The target is a bacterial terminase, or possibly one domain of it.

Target sequence: MHPRLFKCTTPTRGVGVEKAVNVIPMAVQNAPPLSLRWAQGQVFTDDHRFRVLVAGRRFGKSYLSCVELLRGAINNPGETFFYCAPTYRMAKDIAWKVLKKLVPKPWIKTKNETDLKLELVNGSTIELKGTENAMALRGRSLSGVVLDEAAFMDAEVWFEVIRPALADKQGWALFISTPDGTASWFYDLWCYC

Starting nanobody, numbered sequentially along its chain: QVQLVESGGGLVQAGDSLTLSCAASGRTDSIKLMGWFRQHPGKEREFVASIGFELGLTYYADSVKGRFTISRDDVKNMVYLQMNSLKPEDTAVYYCAASEESNAGVEPEEYDYWGQGTQVTVSS

Backbone model:
């Protein structure tokens, strides 16, 4: 599949951010949301499988990511969701604690601290992965994925591993990064959208 | 610094419905989850239902699933327990509880704030 599946629509003001804001009555609302950027929200609606968010470190991206994964998992019994970061250590340090603090304990069926895998009582799973060994993730079937710090990942992670893993289920992807990233494939994806 | 006040308890007959309300006041911005417990005479408090504020997730004890519904009005800081098809075994003092942690479970020790309770009596 070509990386040019996303068409960059002309940015419009005042649209798109509403869906992101309306989905999450969050603790992040107690801190000013620095970059609920209307332009970013306008490119990514609920109808699009793939969404890009670029925001500063204090925006609460990891919190938003965990909320999106949990909503997907809760609403889709028996399905599999990934949180991916450039390394296993980053995935664990950034998202594992947040994920565990968000889900009420009775919703947890099993929790594996070594594999960073959370199984909910409805049979769905959320797994945290490092992409440094991304080829080990081939052959998986995913209903949704967050690619955190995507600007620091190799292009092959998305195009050769994760995107194929989403195809069977027509799964969604949320790409997030800080503005610091320089990976050209991610920058092209952001500008395309 | 959070106060919880229950209301809506009373005496009803089996098969009736009743709605409990819990109003939260004080420093409520720290609350991430609220729930209901009940205490039967001579027994310890037991979990009834909870609602998380961040994800809107609800969870119910098996004994009340399908009959009770917990809901929230986040503008008014109110949580409700709609109790349908009441049975005599639902007779208890019902307590509203709140936690500053989104992951609070079914154990009373996981809840930071408690109301004073409201009596629900279901007669045959």
């Amino acid at each position: 599949m070509h990386p040019r599946l996303f068409k960059c629509t002309t940015p419009t003001r005042g649209v798109g951010v509403e869906k992101a804001v309306n989905v999450i009555p969050m603790a992040v609302q107690n801190a000013p949301p620095l970059s609920l950027r209307w332009a970013q929200g306008q490119v990514f609606t609920d109808d699009h499988r793939f969404r890009v968010l670029v925001a500063g470190r204090r925006f609460g991206k990891s919190y938003l990511s965990c909320v999106e994964l949990l909503r997907g998992a809760i609403n889709n019994p028996g399905e599999t969701f990934f949180y991916c970061a450039p390394t296993y250590r980053m995935a664990k340090d950034i998202a594992w604690k947040v994920l565990k603090k968000l889900v009420p304990k009775p919703w947890i069926k099993t929790k594996n601290e070594t594999d960073l895998k959370l199984e909910l009582v409805n049979g769905s799973t959320i797994e945290l992965k490092g992409t440094e060994n991304a080829m080990a993730l081939r052959g998986r079937s995913l209903s949704g994925v967050v690619l955190d710090e995507a600007a620091f990942m190799d292009a092959e992670v998305w195009f050769e591993v994760i995107r194929p893993a989403l195809a069977d289920k027509q799964g969604w992807a949320l790409f997030i990064s800080t503005p610091d990233g320089t990976a050209s494939w991610f920058y092209d994806l952001w500008c395309y959208c | 610094q959070v106060q919880l006040v229950e209301s809506g308890g009373g005496l009803v007959q089996a098969g009736d419905s009743l709605t409990l309300s819990c109003a939260a006041s004080g420093r409520t911005d720290s609350i991430k989850l609220m729930g209901w417990f009940r205490q039967h005479p001579g027994k310890e408090r037991e979990f009834v239902a909870s609602i998380g504020f961040e994800l809107g997730l609800t969870y119910y004890a098996d004994s009340v699933k399908g009959r009770f519904t917990i809901s929230r009005d986040d503008v008014k800081n109110m949580v409700y327990l709609q109790m349908n098809s009441l049975k005599p075994e639902d007779t208890a003092v019902y307590y509203c509880a709140a936690s500053e942690e989104s992951n609070a479970g079914v154990e009373p020790e996981e809840y930071d704030y408690w109301g004073q309770g409201t009596q629900v009596t279901v007669s045959s």

All structures and effects described here come from computation, and none was measured in an experiment.

Problem. In the binder, CDR1 Asp29 has no steady contact with the target, while CDR2 Leu55 rests against target Val67 and Leu70. What does Asp29→Asn/Leu55→Asn do?

Solution. It is predicted to weaken binding greatly, and no reliable pose emerges. Asn55 is the likelier cause, since a polar amide is a poor partner for two aliphatic side chains. The starting sequence remains the working design.

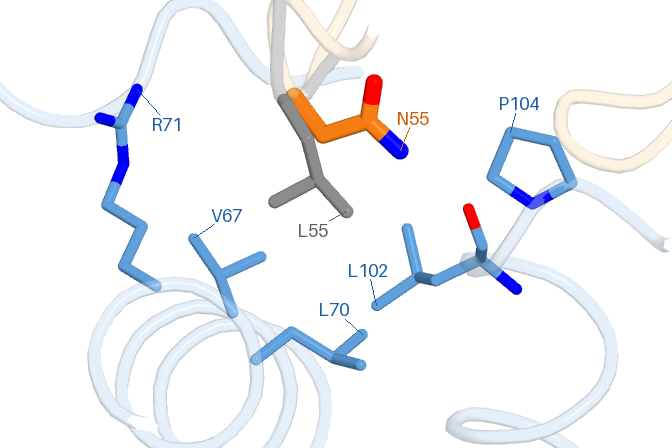
Leu55→Asn overlaid on the earlier pose near target Val67, Leu70 and Arg71, with the old side chain gray, the new one orange and target residues blue. In every panel, a dashed line is a polar contact in that particular model; a bond that most other predictions lack is treated as absent in the text.

Problem. Binder Leu57 lies against target Ile74, Pro104 and Trp107, and binder Tyr59 against target Pro106. How does Leu57→Val/Tyr59→Lys fare?

Solution. Predicted affinity is far lower, with no trustworthy pose, so both are dropped. Valine may be too short to reach across the hydrophobic patch, and lysine brings a charge beside a proline. This step cannot separate the two effects.

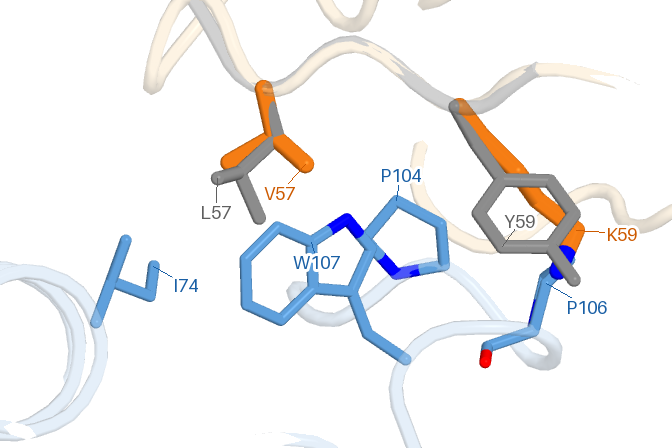
Leu57→Val/Tyr59→Lys overlaid on the earlier pose, with target Ile74, Pro104, Pro106 and Trp107.

Problem. Binder Leu33 grazes target Pro104. Binder Glu54 hydrogen-bonds to target Tyr63 and touches both that residue and target Leu102. What follows from Leu33→Phe/Glu54→Arg?

Solution. The pair is computed to be highly unfavorable and is discarded. The binder can no longer be placed with confidence. A long cation may fit badly in the largely nonpolar surroundings of position 54, or the phenyl ring may crowd position 33.

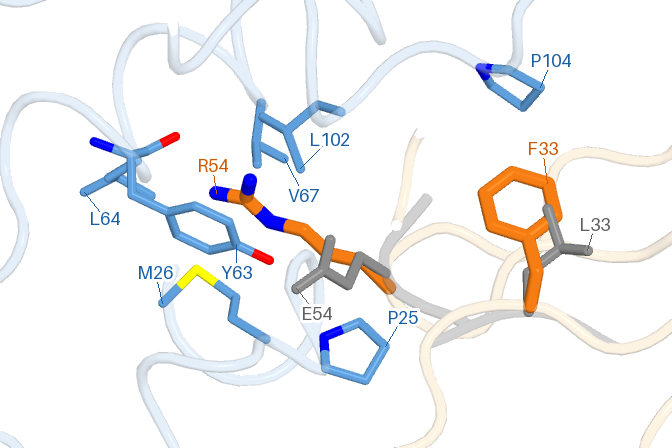
Leu33→Phe/Glu54→Arg overlaid on the earlier pose, with target Tyr63, Val67, Leu102 and Pro104.

Problem. Binder Tyr59 leans on target Pro106, which binder Val106 in CDR3 only brushes. What is the effect of Tyr59→Ala/Val106→Thr?

Solution. This step is predicted to strengthen binding, and both substitutions enter the working design. Ala59 still meets the proline, and Thr106 still brushes it. The aromatic ring appears dispensable, but the contacts do not explain the gain.

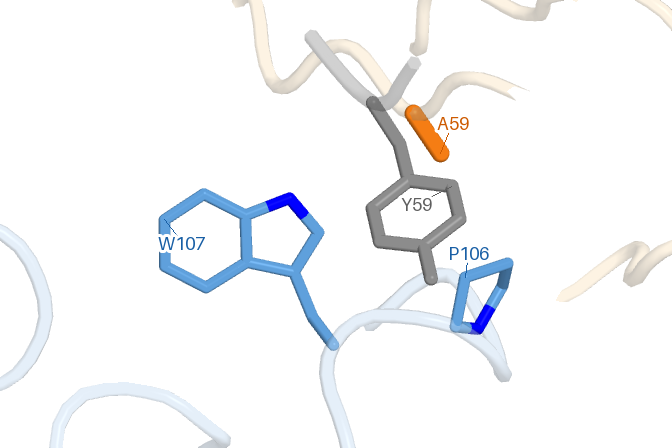
Tyr59→Ala beside target Pro106 and Trp107.

Problem. Binder Glu54 has its hydrogen bond to target Tyr63 and its contact with target Leu102. What happens with Glu54→Ile alone?

Solution. Predicted affinity is higher, and Ile54 is kept. It gives up the old contacts and settles against target Val67, while binder Leu55 gains target Phe44 and Arg71. Burying a carboxylate costs it much of its hydration, so a hydrocarbon side chain probably suits this spot better, even at the price of a hydrogen bond.

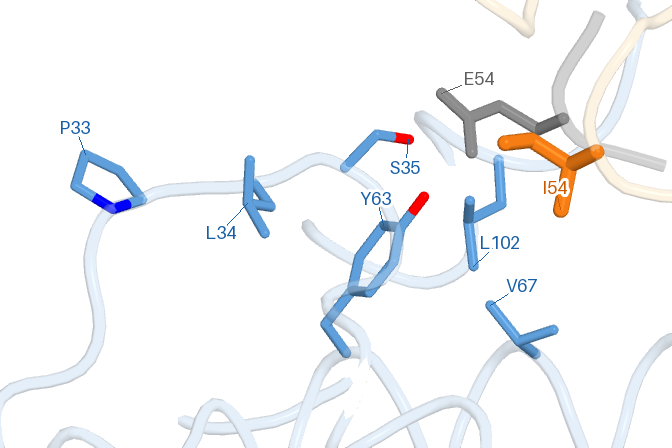
Glu54→Ile with target Tyr63, Val67 and Leu102.

Problem. Binder Ser30 makes no lasting contact with the target, and binder Thr106 lightly touches target Pro106. What does Ser30→Ile/Thr106→Val change?

Solution. Predicted affinity is about the same, and the working design stands. Ile30 finds no partner, and Val106 is as marginal as the threonine. This suggests, without isolating it, that Ala59 supplied the earlier gain from Tyr59→Ala/Val106→Thr.

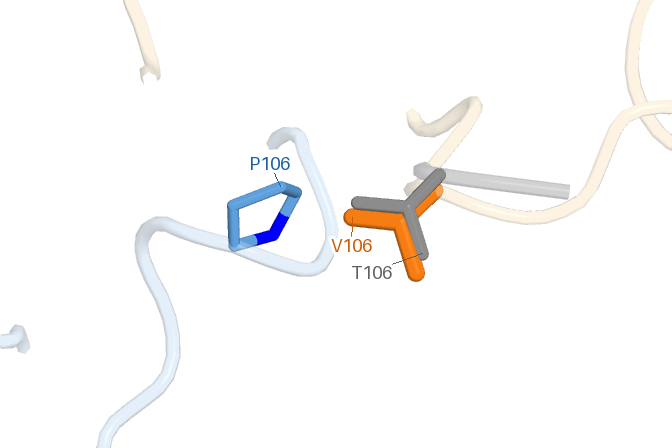
Binder Thr106→Val beside target Pro106.

Problem. Binder Leu33 now sits against target Pro104. Binder Asn103 forms backbone-to-backbone hydrogen bonds with target Lys101 and Lys105 and also rests on the former. How does Leu33→Arg/Asn103→Tyr do?

Solution. It is computed to be strongly unfavorable and is not retained. Yet Arg33 still meets the proline, and Tyr103 keeps the backbone bonds while adding contact with target Lys105. The contacts therefore do not account for the loss. One possibility is that Arg33 brings positive charge too near the target's lysines.

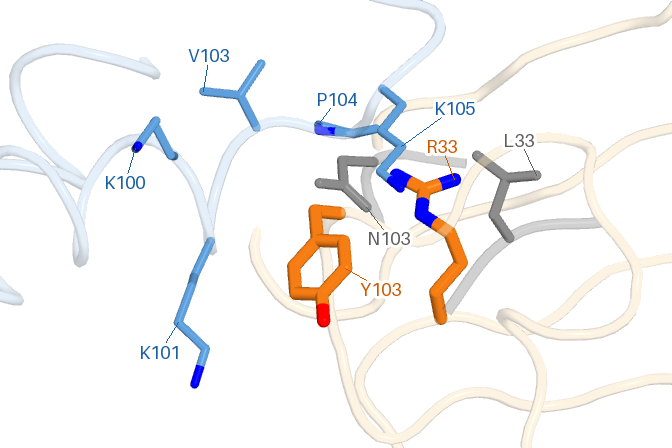
Leu33→Arg/Asn103→Tyr with target Lys100, Lys101, Pro104 and Lys105.

Problem. In the working design, binder Leu55 nestles among target Phe44, Leu70, Arg71 and Ile74, and binder Glu110 forms a salt bridge with target Lys105. What comes of Leu55→Ile/Glu110→Thr?

Solution. Predicted affinity falls sharply, the pose becomes uncertain, and neither substitution is kept. Threonine cannot replace the ion pair. Isoleucine branches closer to the backbone than leucine and may fit the helical surface poorly. Either change could be responsible.

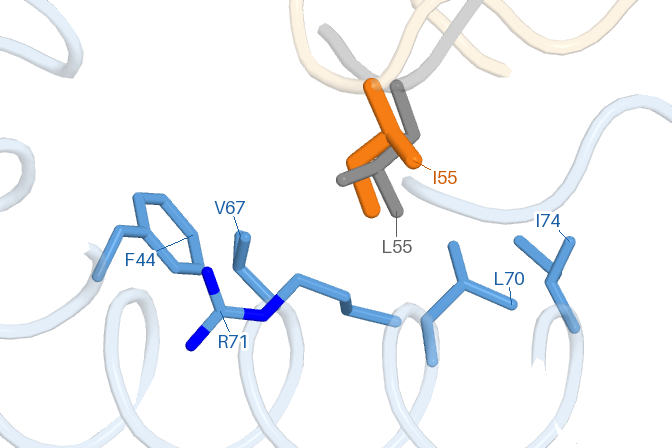
Leu55→Ile with target Phe44, Val67, Leu70, Arg71 and Ile74.

Problem. Binder Leu57 contacts target Ile74, Pro104 and Trp107, while binder Thr106 skims target Pro106. What is the result of Leu57→Met/Thr106→Ala?

Solution. The pair is computed to be favorable and joins the working design. Met57 holds the old contacts and also reaches target Leu70, whereas Ala106 has no steady contact. The longer, more flexible methionine plausibly fills the hydrophobic patch more completely.

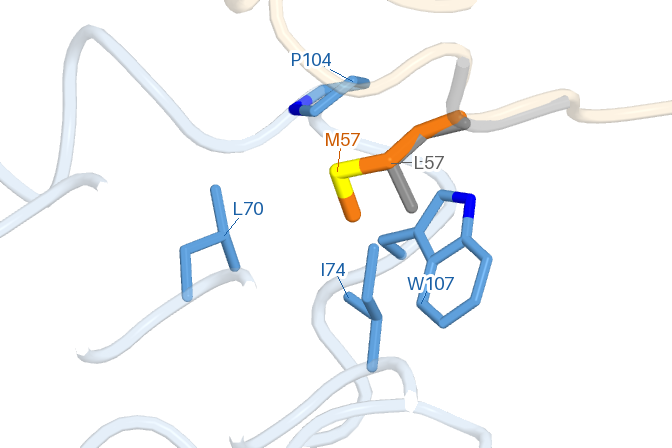
Leu57→Met with target Leu70, Ile74, Pro104 and Trp107.

Problem. Binder Leu55 now lies against target Val67, Leu70, Arg71 and Ile74. Binder Gly105 just grazes target Lys105 and Pro106. How does Leu55→Val/Gly105→Thr turn out?

Solution. It is predicted to weaken binding severely, leaving no dependable pose, and is set aside. Asparagine, isoleucine and valine at position 55 have all accompanied large losses, which suggests that leucine's shape matters as well as its hydrophobicity. Each came with a second substitution, however, and here threonine could also strain a loop that relies on glycine's flexibility.

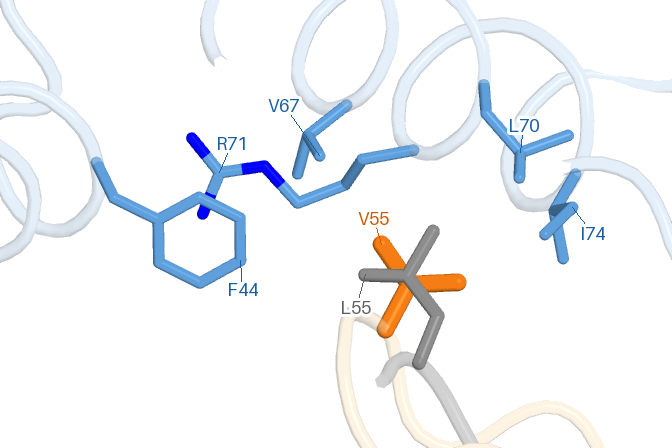
Leu55→Val with target Phe44, Val67, Leu70, Arg71 and Ile74.

Problem. Binder Thr58 hydrogen-bonds through its backbone to target Trp107. Binder Asn103 has its backbone bonds to target Lys101 and Lys105, rests on the former, and here also bonds to the backbone of target Lys100. What does Thr58→Met/Asn103→Trp do?

Solution. Predicted affinity is essentially unchanged, so the working design stays as it is. Trp103 loses the bond to target Lys100 but adds contact with target Lys105. Both positions keep their own backbone bonds, which probably explains the tolerance. Since a large ring can fit at 103, Arg33 becomes the likelier cause of the loss with Leu33→Arg/Asn103→Tyr.

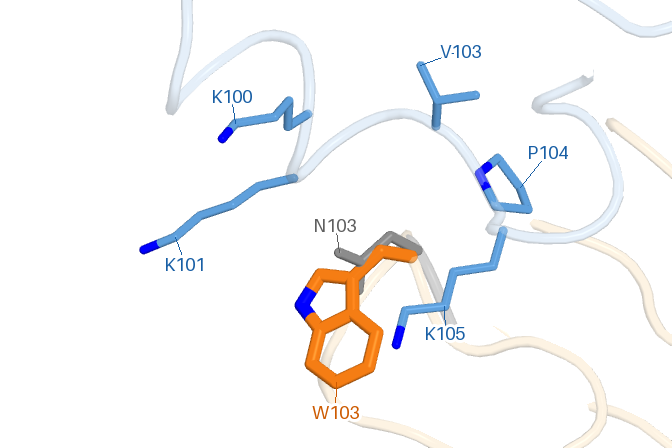
Asn103→Trp, with the old binder overlaid on the new pose, near target Lys100, Lys101 and Lys105.

Problem. Binder Met57 spans target Leu70, Ile74, Pro104 and Trp107. What is the effect of Met57→Leu on its own?

Solution. Predicted affinity is lower, so methionine stays. Leucine loses target Leu70, and a salt bridge gained between binder Glu101 and target Lys101 does not make up the difference. This single substitution isolates a benefit from Met57, most likely its extra reach.

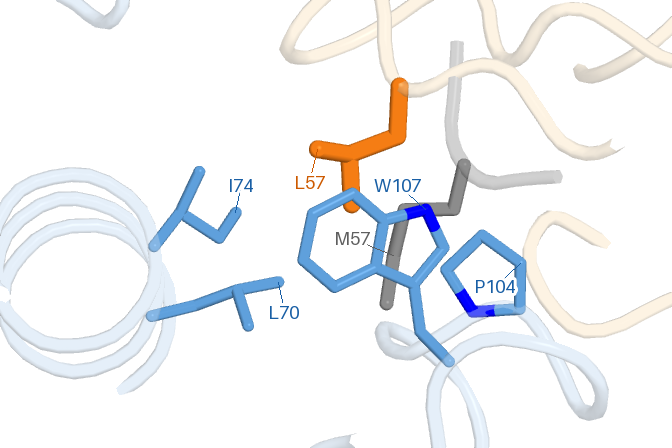
Met57→Leu with target Leu70, Ile74, Pro104 and Trp107.

Problem. Binder Ile54 touches target Val67, and the backbone of binder Thr58 bonds to target Trp107. What follows from Ile54→Arg/Thr58→Asn?

Solution. The step is computed to be very unfavorable, yields no credible pose, and is not adopted. Position 58 has already tolerated methionine, while Arg54 has now appeared in two large losses. A bulky charge beside target Val67 is thus the more probable cause.

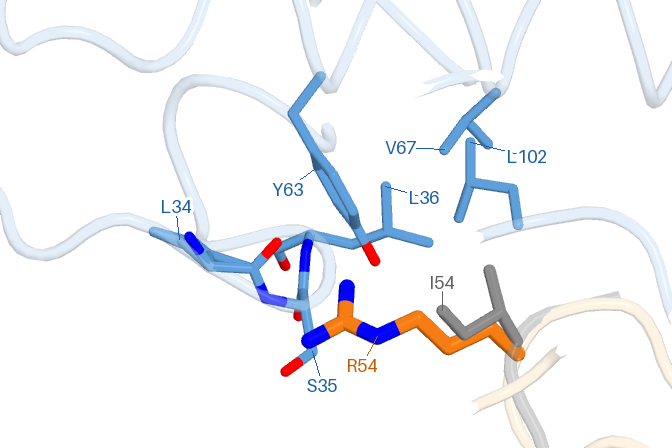
Ile54→Arg overlaid on the earlier pose, with target Tyr63, Val67 and Leu102.

Problem. Binder Glu101 makes only glancing contact with target Lys101, and binder Asn103 bonds to the backbone of target Lys100, Lys101 and Lys105. How does Glu101→Trp/Asn103→Trp fare?

Solution. Predicted affinity is much lower and the binder's placement is unreliable, so the working design is unchanged. Trp103 was tolerated before, which points to Trp101 or to crowding between the two rings. Removing an acid near several target lysines may also cost electrostatic attraction.

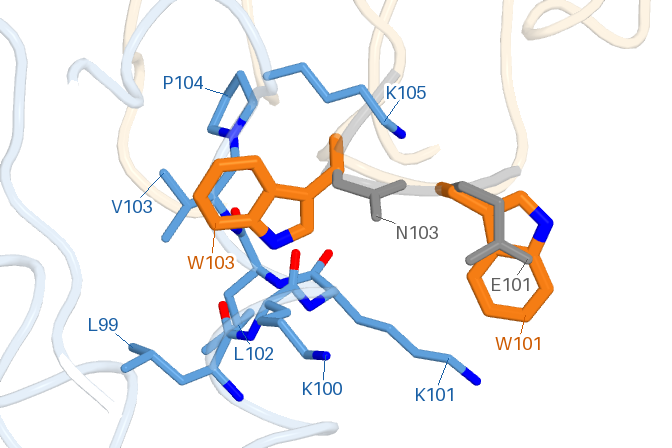
Glu101→Trp/Asn103→Trp overlaid on the earlier pose, with target Lys100, Lys101, Leu102 and Lys105.

Problem. Binder Glu101 sits at the edge of target Lys101, and binder Ser102 lies against target Leu102. What does Glu101→Ser/Ser102→Arg bring?

Solution. It is predicted to weaken binding drastically, with no convincing pose, and is left out. Removing an acid and adding a base makes CDR3 more positive opposite a lysine-rich stretch, which may repel it. Arginine may also be too large for the space the serine occupies.

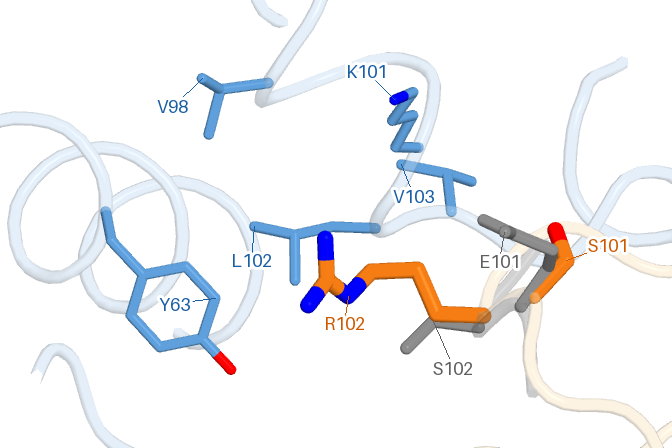
Glu101→Ser/Ser102→Arg overlaid on the earlier pose, with target Tyr63, Lys101 and Leu102.

The best design overall carries Glu54→Ile/Leu57→Met/Tyr59→Ala/Val106→Ala. Its predicted affinity is far higher than that of the start, and its interface is modelled with confidence.

Final sequence: QVQLVESGGGLVQAGDSLTLSCAASGRTDSIKLMGWFRQHPGKEREFVASIGFILGMTAYADSVKGRFTISRDDVKNMVYLQMNSLKPEDTAVYYCAASEESNAGAEPEEYDYWGQGTQVTVSS

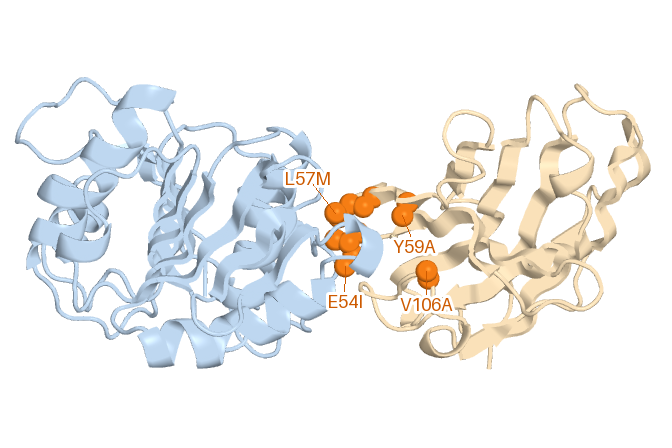
The whole final complex, with the target pale blue, the binder pale orange and the side chains that differ from the start as orange spheres.

Against this target, the predictions favor a hydrophobic CDR2. Binder Ile54 meets target Val67, Leu55 covers target Val67, Leu70, Arg71 and Ile74, and Met57 reaches from target Leu70 and Ile74 to Pro104 and Trp107. Single substitutions support the choices at 54 and 57. At binder position 59, alanine is enough beside target Pro106, and leucine is the safest choice at binder position 33, next to target Pro104.

Binder positions 58 and 103 contribute backbone hydrogen bonds, to target Trp107 and to target Lys101 and Lys105 respectively, and seem able to accept some larger side chains. Elsewhere in CDR3, the predictions favor keeping the Glu110 salt bridge to target Lys105, the acidic Glu101, and the small Ser102 and Gly105. They disfavor arginine at binder positions 33, 54 and 102, polar or β-branched residues at 55, and valine at 57, though these cautions all rest on paired substitutions.